# Side-chain replacements in a minibinder against a coffee lipid-transfer protein

The site on this non-specific lipid-transfer protein from Coffea posed a mixed chemical problem. Its largely helical surface set leucines and valines among serines, asparagines and tyrosines, so a binder had to cover nonpolar side chains while accommodating polar neighbors.

Target sequence: MAKSSKLIKQTTLVVFMVMLVMGFWPGGQAQISCDTVSSNLYPCLSFVVNGGTLDPACCGGFKALVTLAKTNVDRQSICYCLKSLLSNAPNDDEIKNAGSIPGLCGVNLPYTISRDIDCSK

Starting minibinder, 64 residues: PNEESIKELRQLIRIEIILERILIKLIRSGAPPEQISFVFKLYIMVQEDIIEVLERIEEEIEQQ

Co-folded model of the target and the binder:
């Protein structure tokens, strides 16, 4: 009988190893990176995918990003990171849940959360 | 094992599967490296949480 937890870790690590090769050359620009976006918005993922109660840390992360975004380039950078997730979400339920977050957190965004976010604003 | 820990694991695995699907789509479509890196970072963070929950479940089984 094979240990399922070890097998799951091995298949996940194979995908992880492939991605490391593609991501080891970061650009060194002084602007908001998608890494910063992911760190702040990670607490939102459970609500987006699973629904239920919105983690207060999600709202904190959104507010922190709004405060950090001092230029239109910063806001566009955040928008492009979000667009990559939302455009490729497998179910409309994720889009619906993600769209409710700004209202739940009292955060205003210059665009509507959808599969086709307009990041030119 | 604690029913709440199992629920947490199930929820995290759902997130992990969705992020993997998105990541594969981005790679196959030739998306910019910044977008791939964003999704990959989220994927790694969820994997770290899955491992933490798995360790907690192992402790719960040993306590039974």
């Amino acid at each position: 009988m094979a240990k399922s937890s070890k097998l799951i870790k091995q298949t996940t690590l194979v995908v992880f190893m492939v991605m490391l090769v593609m991501g080891f050359w970061p650009g060194g620009q002084a602007q908001i990176s998608c890494d910063t976006v992911s760190s702040n918005l990670y607490p939102c993922l459970s609500f987006v995918v699973n629904g239920g109660t919105l983690d207060p840390a999600c709202c904190g992360g959104f507010k922190a990003l709004v405060t950090l975004a001092k230029t239109n380039v910063d806001r566009q950078s955040i928008c492009y990171c979000l667009k990559s997730l939302l455009s490729n979400a497998p179910n409309d339920d994720e889009i619906k849940n993600a769209g409710s977050i700004p209202g739940l957190c009292g955060v205003n965004l210059p665009y509507t959360i959808s599969r086709d976010i307009d990041c030119s604003k | 094992p604690n029913e709440e820990s199992i629920k947490e694991l199930r929820q995290l695995i759902r997130i992990e599967i969705i992020l993997e699907r998105i990541l594969i789509k981005l790679i196959r479509s030739g998306a910019p490296p910044e977008q791939i890196s964003f999704v990959f970072k989220l994927y790694i963070m969820v994997q770290e949480d899955i491992i933490e929950v798995l360790e907690r479940i192992e402790e719960e089984i040993e306590q039974q």

The binder presented two helices. In helix 1, Q11, I15, I18, I22 and K25 spanned the target from N50 to N88. In helix 2, F38 and L42 covered a patch including target V37, L45 and L85, while M45, V46 and D49 surrounded target Y42.

Each trial made one replacement in the working design, the best design up to that point. All structures, gains, losses and neutral effects were computed rather than measured.

## Trial 1: L19Y

Per the model, L19Y probably impaired recognition of the target. In helix 1, leucine had only grazed target L45 and L85. Tyrosine packed against both, but binder I22 lost target L85 and binder V46 lost its backbone hydrogen bond to target Y42, suggesting that the ring displaced other contacts. Leucine was retained.

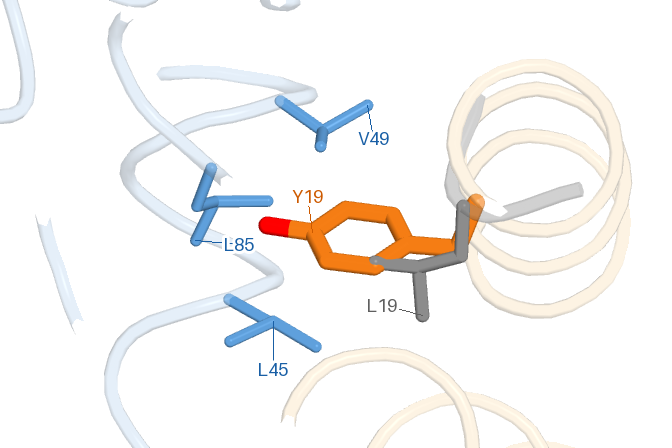
L19Y near target L45, V49 and L85, with the old side chain gray, the new one orange and target residues blue. Dashes in these pictures mark polar contacts in a single prediction; the text counts only contacts that most of the models share.

## Trial 2: R14E

When R14E was modeled, the complex was destabilized. Both side chains lay at the fringe of target V49 and N50, so contacts did not explain the loss, although the charge reversal on helix 1 may have mattered. Arginine stayed.

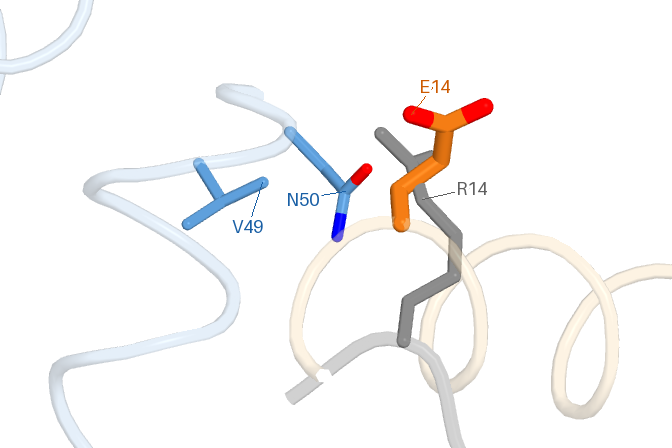
R14E beside target V49 and N50.

## Trial 3: V46N

Carrying V46N, the binder was predicted to attach more firmly. Asparagine preserved valine's packing and backbone hydrogen bond with target Y42 and added a side-chain hydrogen bond to it. A small amide plausibly suited the tyrosine's polar hydroxyl. V46N entered the working design.

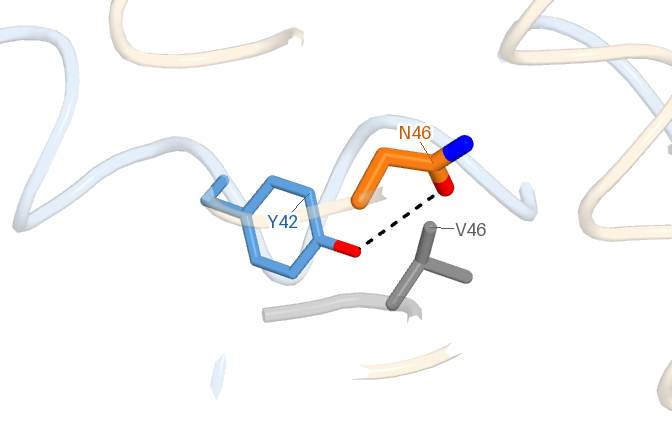
V46N beside target Y42.

## Trial 4: L42Y

Introducing L42Y greatly decreased predicted affinity. Binder L42 had nestled among target S38, Y42, L45 and L85, whereas the variant could not be placed reliably on the target. A rigid, hydroxyl-bearing ring may have been too large or polar for that space. The replacement was dropped.

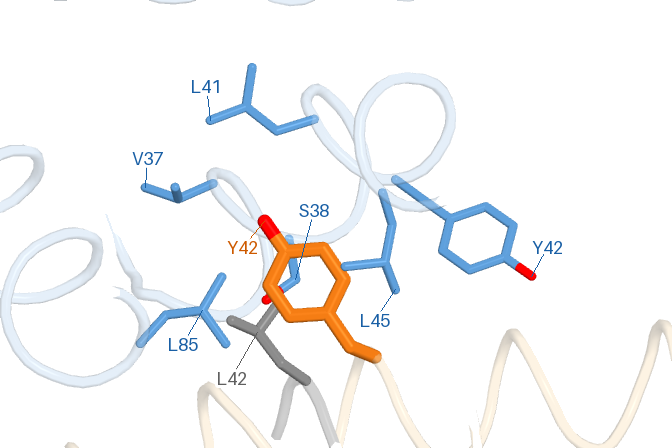
L42Y among target V37, S38, L41, Y42, L45 and L85.

## Trial 5: F38L

According to the model, F38L probably left recognition intact. Leucine kept contact with target C34 and C81, gave up V37 and L85, and exchanged packing against S38 for a backbone hydrogen bond. An aromatic ring thus appeared dispensable, but without a gain the working design kept phenylalanine.

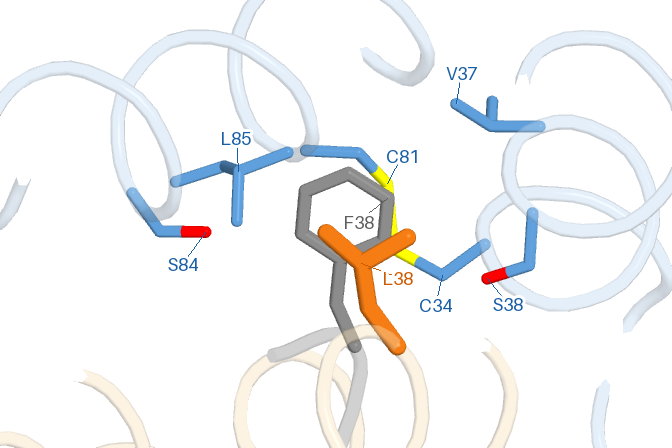
F38L with target C34, V37, S38, C81, S84 and L85.

## Trial 6: F40L

Modeling F40L left the complex about as stable as before. This helix 2 position lost its contact with target M22, which seemed to contribute little, although new contacts elsewhere, including a hydrogen bond from binder K41 to target S39, may have compensated. F40 remained.

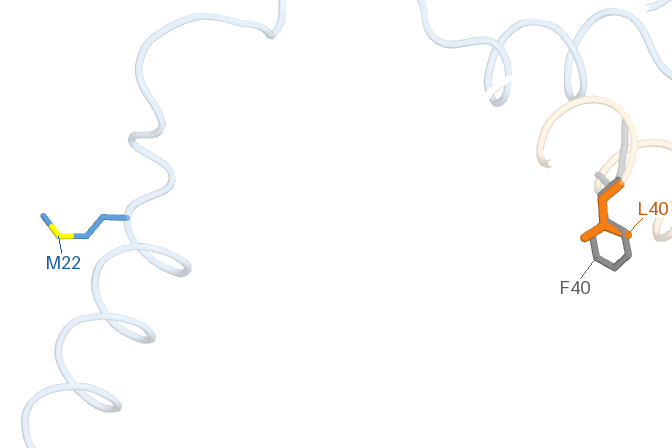
F40L near target M22.

## Trial 7: Q11L

With Q11L, the binder was expected to attach less firmly. Leucine still touched target N50 and also reached S46, but the backbone hydrogen bond to N50 disappeared, as did the contact of binder I22 with target L85. The added packing apparently did not repay these losses, and glutamine was kept.

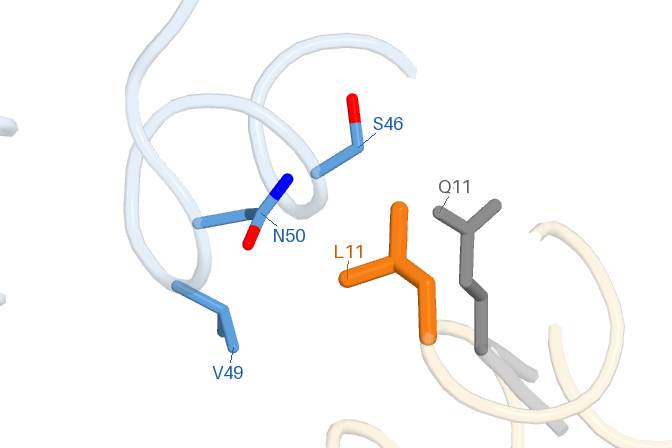
Q11L with target S46, V49 and N50.

## Trial 8: E48I

Introducing E48I left predicted affinity essentially unchanged. Neither side chain engaged the target steadily from this helix 2 position, so the added hydrophobic surface presumably had no partner. The replacement was not carried forward.

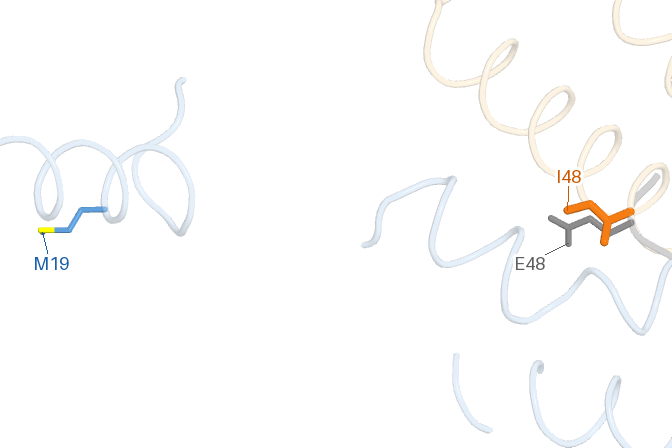
E48I shown with target M19.

## Trial 9: Q35E

Per the model, Q35E probably preserved recognition. In helix 2, glutamine had touched target Y80 and S84 and hydrogen-bonded to the Y80 backbone. Glutamate, which lacks the amide donor, retained only the S84 contact, implying that the Y80 interactions were not essential. Q35 stayed.

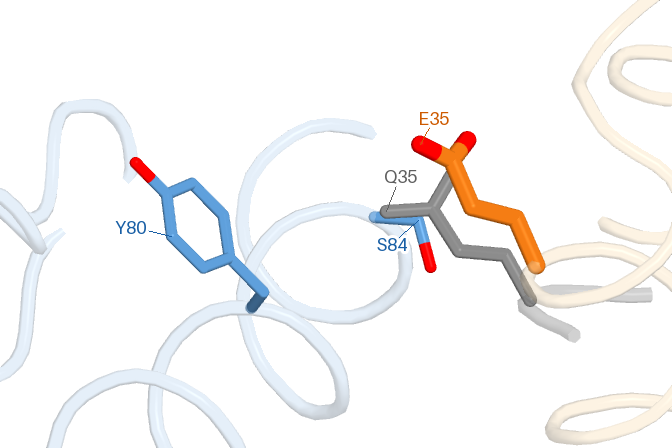
Q35E beside target Y80 and S84.

## Trial 10: E58D

When E58D was modeled, the stability of the complex was largely unaffected. The replacement shortened an acidic side chain late in helix 2, where neither version made lasting contact with the target. The working design kept glutamate.

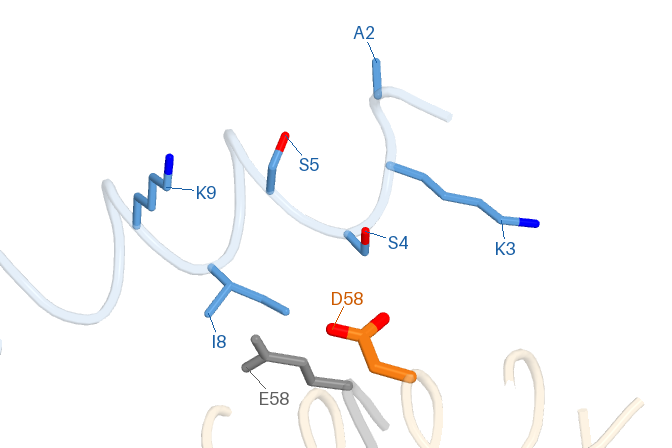
E58D shown with target A2, K3, S4, S5, I8 and K9.

## Trial 11: I22Q

Carrying I22Q, the binder was predicted to hold the target less firmly. Isoleucine had packed against target L85 and N88. Glutamine hydrogen-bonded to their backbones but lost the L85 packing, while binder K25 and L42 lost target N88 and L45, respectively. The new bonds seemed a poor substitute for a close nonpolar fit, and I22 remained.

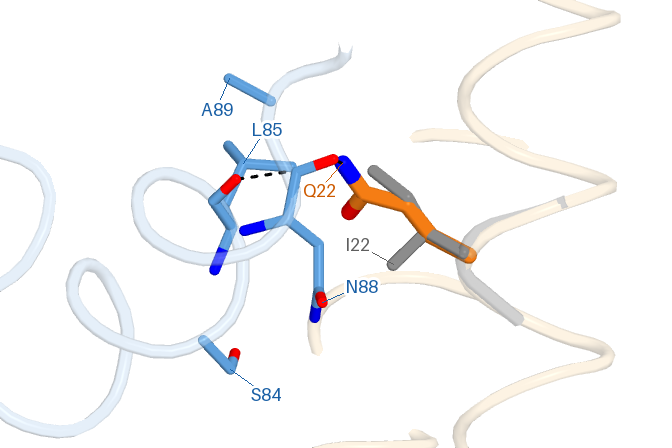
I22Q near target S84, L85, N88 and A89, with the old binder laid onto the new pose.

## Trial 12: L26T

Introducing L26T increased predicted affinity. In helix 1, leucine had scarcely met target S84 and N88, whereas threonine packed against S84 and hydrogen-bonded to N88. Binder I22 also gained target A89 and P90, and binder loop residue P32 reached target Y80. The smaller, polar residue may have let this region settle closer. L26T joined V46N in the working design.

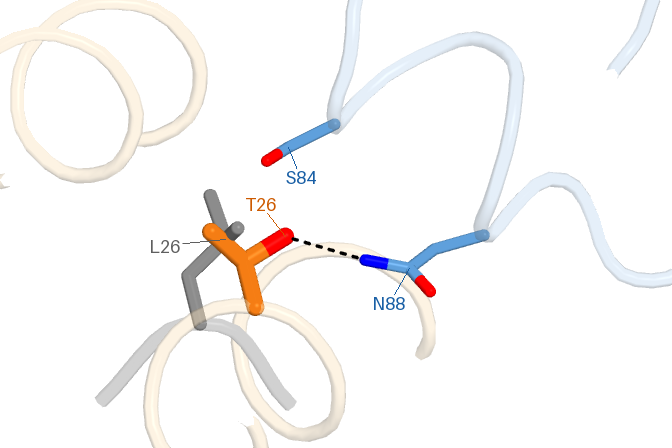
L26T beside target S84 and N88.

## Trial 13: F38R

By the model's estimate, F38R probably impaired recognition severely. Phenylalanine had covered target C34, V37, S38, C81, L82 and L85, but arginine yielded no dependable bound arrangement. Burying a charge in this mostly nonpolar patch was a likely cause. F38 was retained.

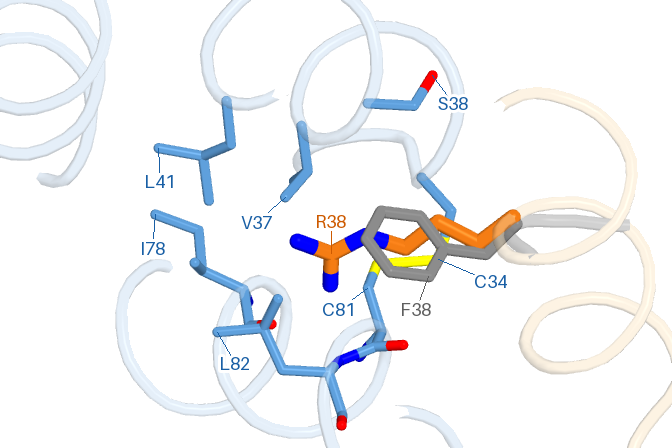
F38R laid onto the earlier design's pose, among target C34, V37, S38, L41, I78, C81 and L82.

## Trial 14: N46F

When N46F was modeled, the complex was strongly destabilized. Phenylalanine lay against target Y42 and L45 but forfeited this position's hydrogen bonds to Y42. Farther away, binder T26 and Q35 lost interactions with target S84, and binder P32 with target Y80, suggesting that the bulky ring shifted the binder. Asparagine stayed.

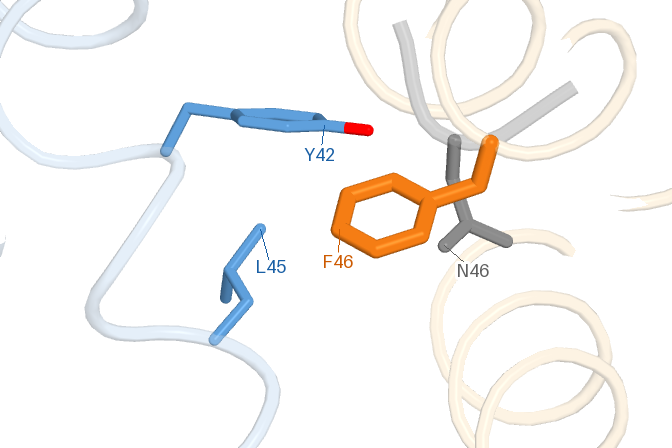
N46F beside target Y42 and L45.

## Trial 15: L19F

Bearing L19F, the binder was expected to attach less firmly. Leucine by now rested on target L45, and phenylalanine added L85. However, binder L42 lost target L85, and binder N46 lost its side-chain hydrogen bond to target Y42. Like tyrosine earlier, the ring seemed to gain contact at other residues' expense. L19 remained.

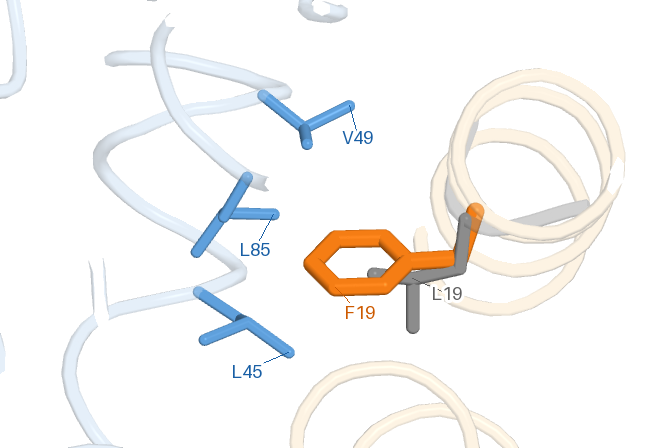
L19F near target L45, V49 and L85.

## Trial 16: I22L

Introducing I22L sharply decreased predicted affinity. Leucine kept target L85 and N88 but lost A89 and P90. Binder T26 also disengaged from target S84 and N88, and binder L42 from target L45. Because leucine and isoleucine are isomers, the result pointed to shape, with isoleucine's branch near the backbone apparently fitting better. I22 was kept.

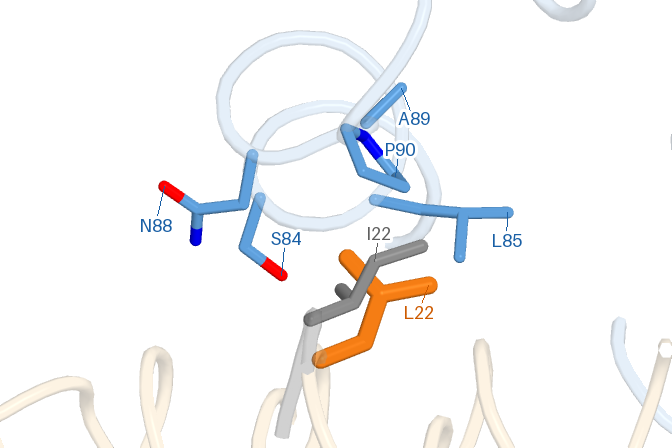
I22L with target S84, L85, N88, A89 and P90.

## Trial 17: K25S

Per the model, K25S probably weakened recognition. Serine maintained lysine's contact with target N88 and added a hydrogen bond, while binder Q35 lost its hydrogen bond to target S84. This exchange did not clearly explain the outcome, and lysine's length or charge may have contributed. K25 stayed.

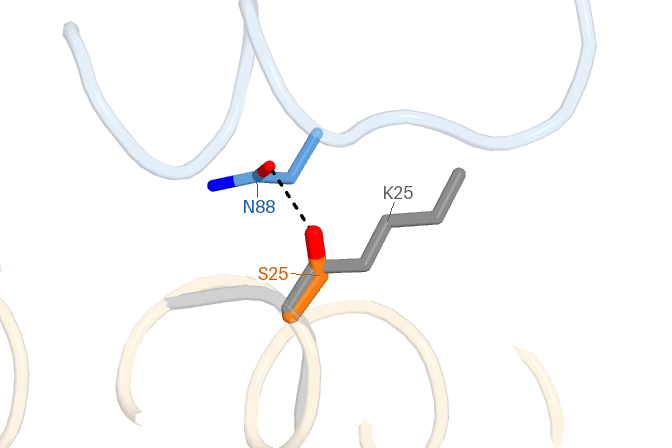
K25S beside target N88, with the old binder laid onto the new pose.

## Trial 18: L42M

When L42M was modeled, the complex was about equally stable. Methionine kept target S38, Y42 and L45 and traded L85 for L41. Its flexible, nonpolar chain presumably adapted where tyrosine could not. With no gain, leucine was retained.

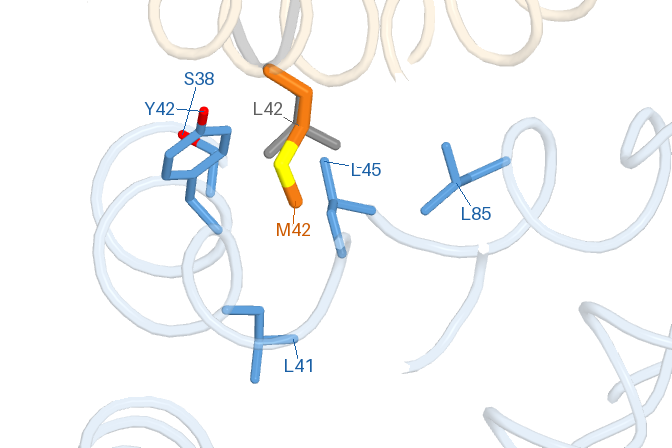
L42M among target S38, L41, Y42, L45 and L85.

## The L26T/V46N design

The best design overall carried L26T/V46N. It was predicted to bind far better than the starting design, and its interface was modeled with confidence.

Final sequence: PNEESIKELRQLIRIEIILERILIKTIRSGAPPEQISFVFKLYIMNQEDIIEVLERIEEEIEQQ

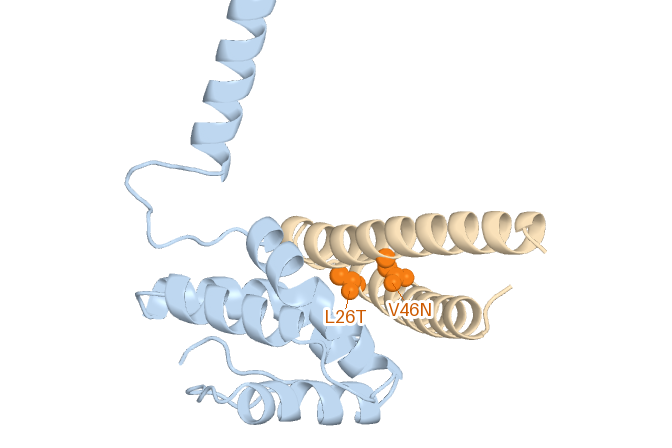
The whole final complex, with the target pale blue, the binder pale orange and the L26T/V46N side chains as orange spheres.

The predictions favored a closely fitted nonpolar center flanked by small hydrogen-bonding residues. At the center, binder position 22 preferred isoleucine against target L85, N88, A89 and P90. Binder position 38 accepted phenylalanine or leucine, and position 42 leucine or methionine. On the flanks, the favored pairings were binder T26 with target S84 and N88, and binder N46 with target Y42. Binder Q11, R14, L19 and K25 outperformed the alternatives tried, whereas positions 35, 40, 48 and 58 each tolerated their one replacement.

The predictions argued against aromatic rings at binder positions 19 and 46, tyrosine at 42, arginine at 38, and glutamine or even leucine at 22. Extra packing or hydrogen bonding was not sufficient by itself: the favored replacements matched a polar target residue while preserving the surrounding contacts.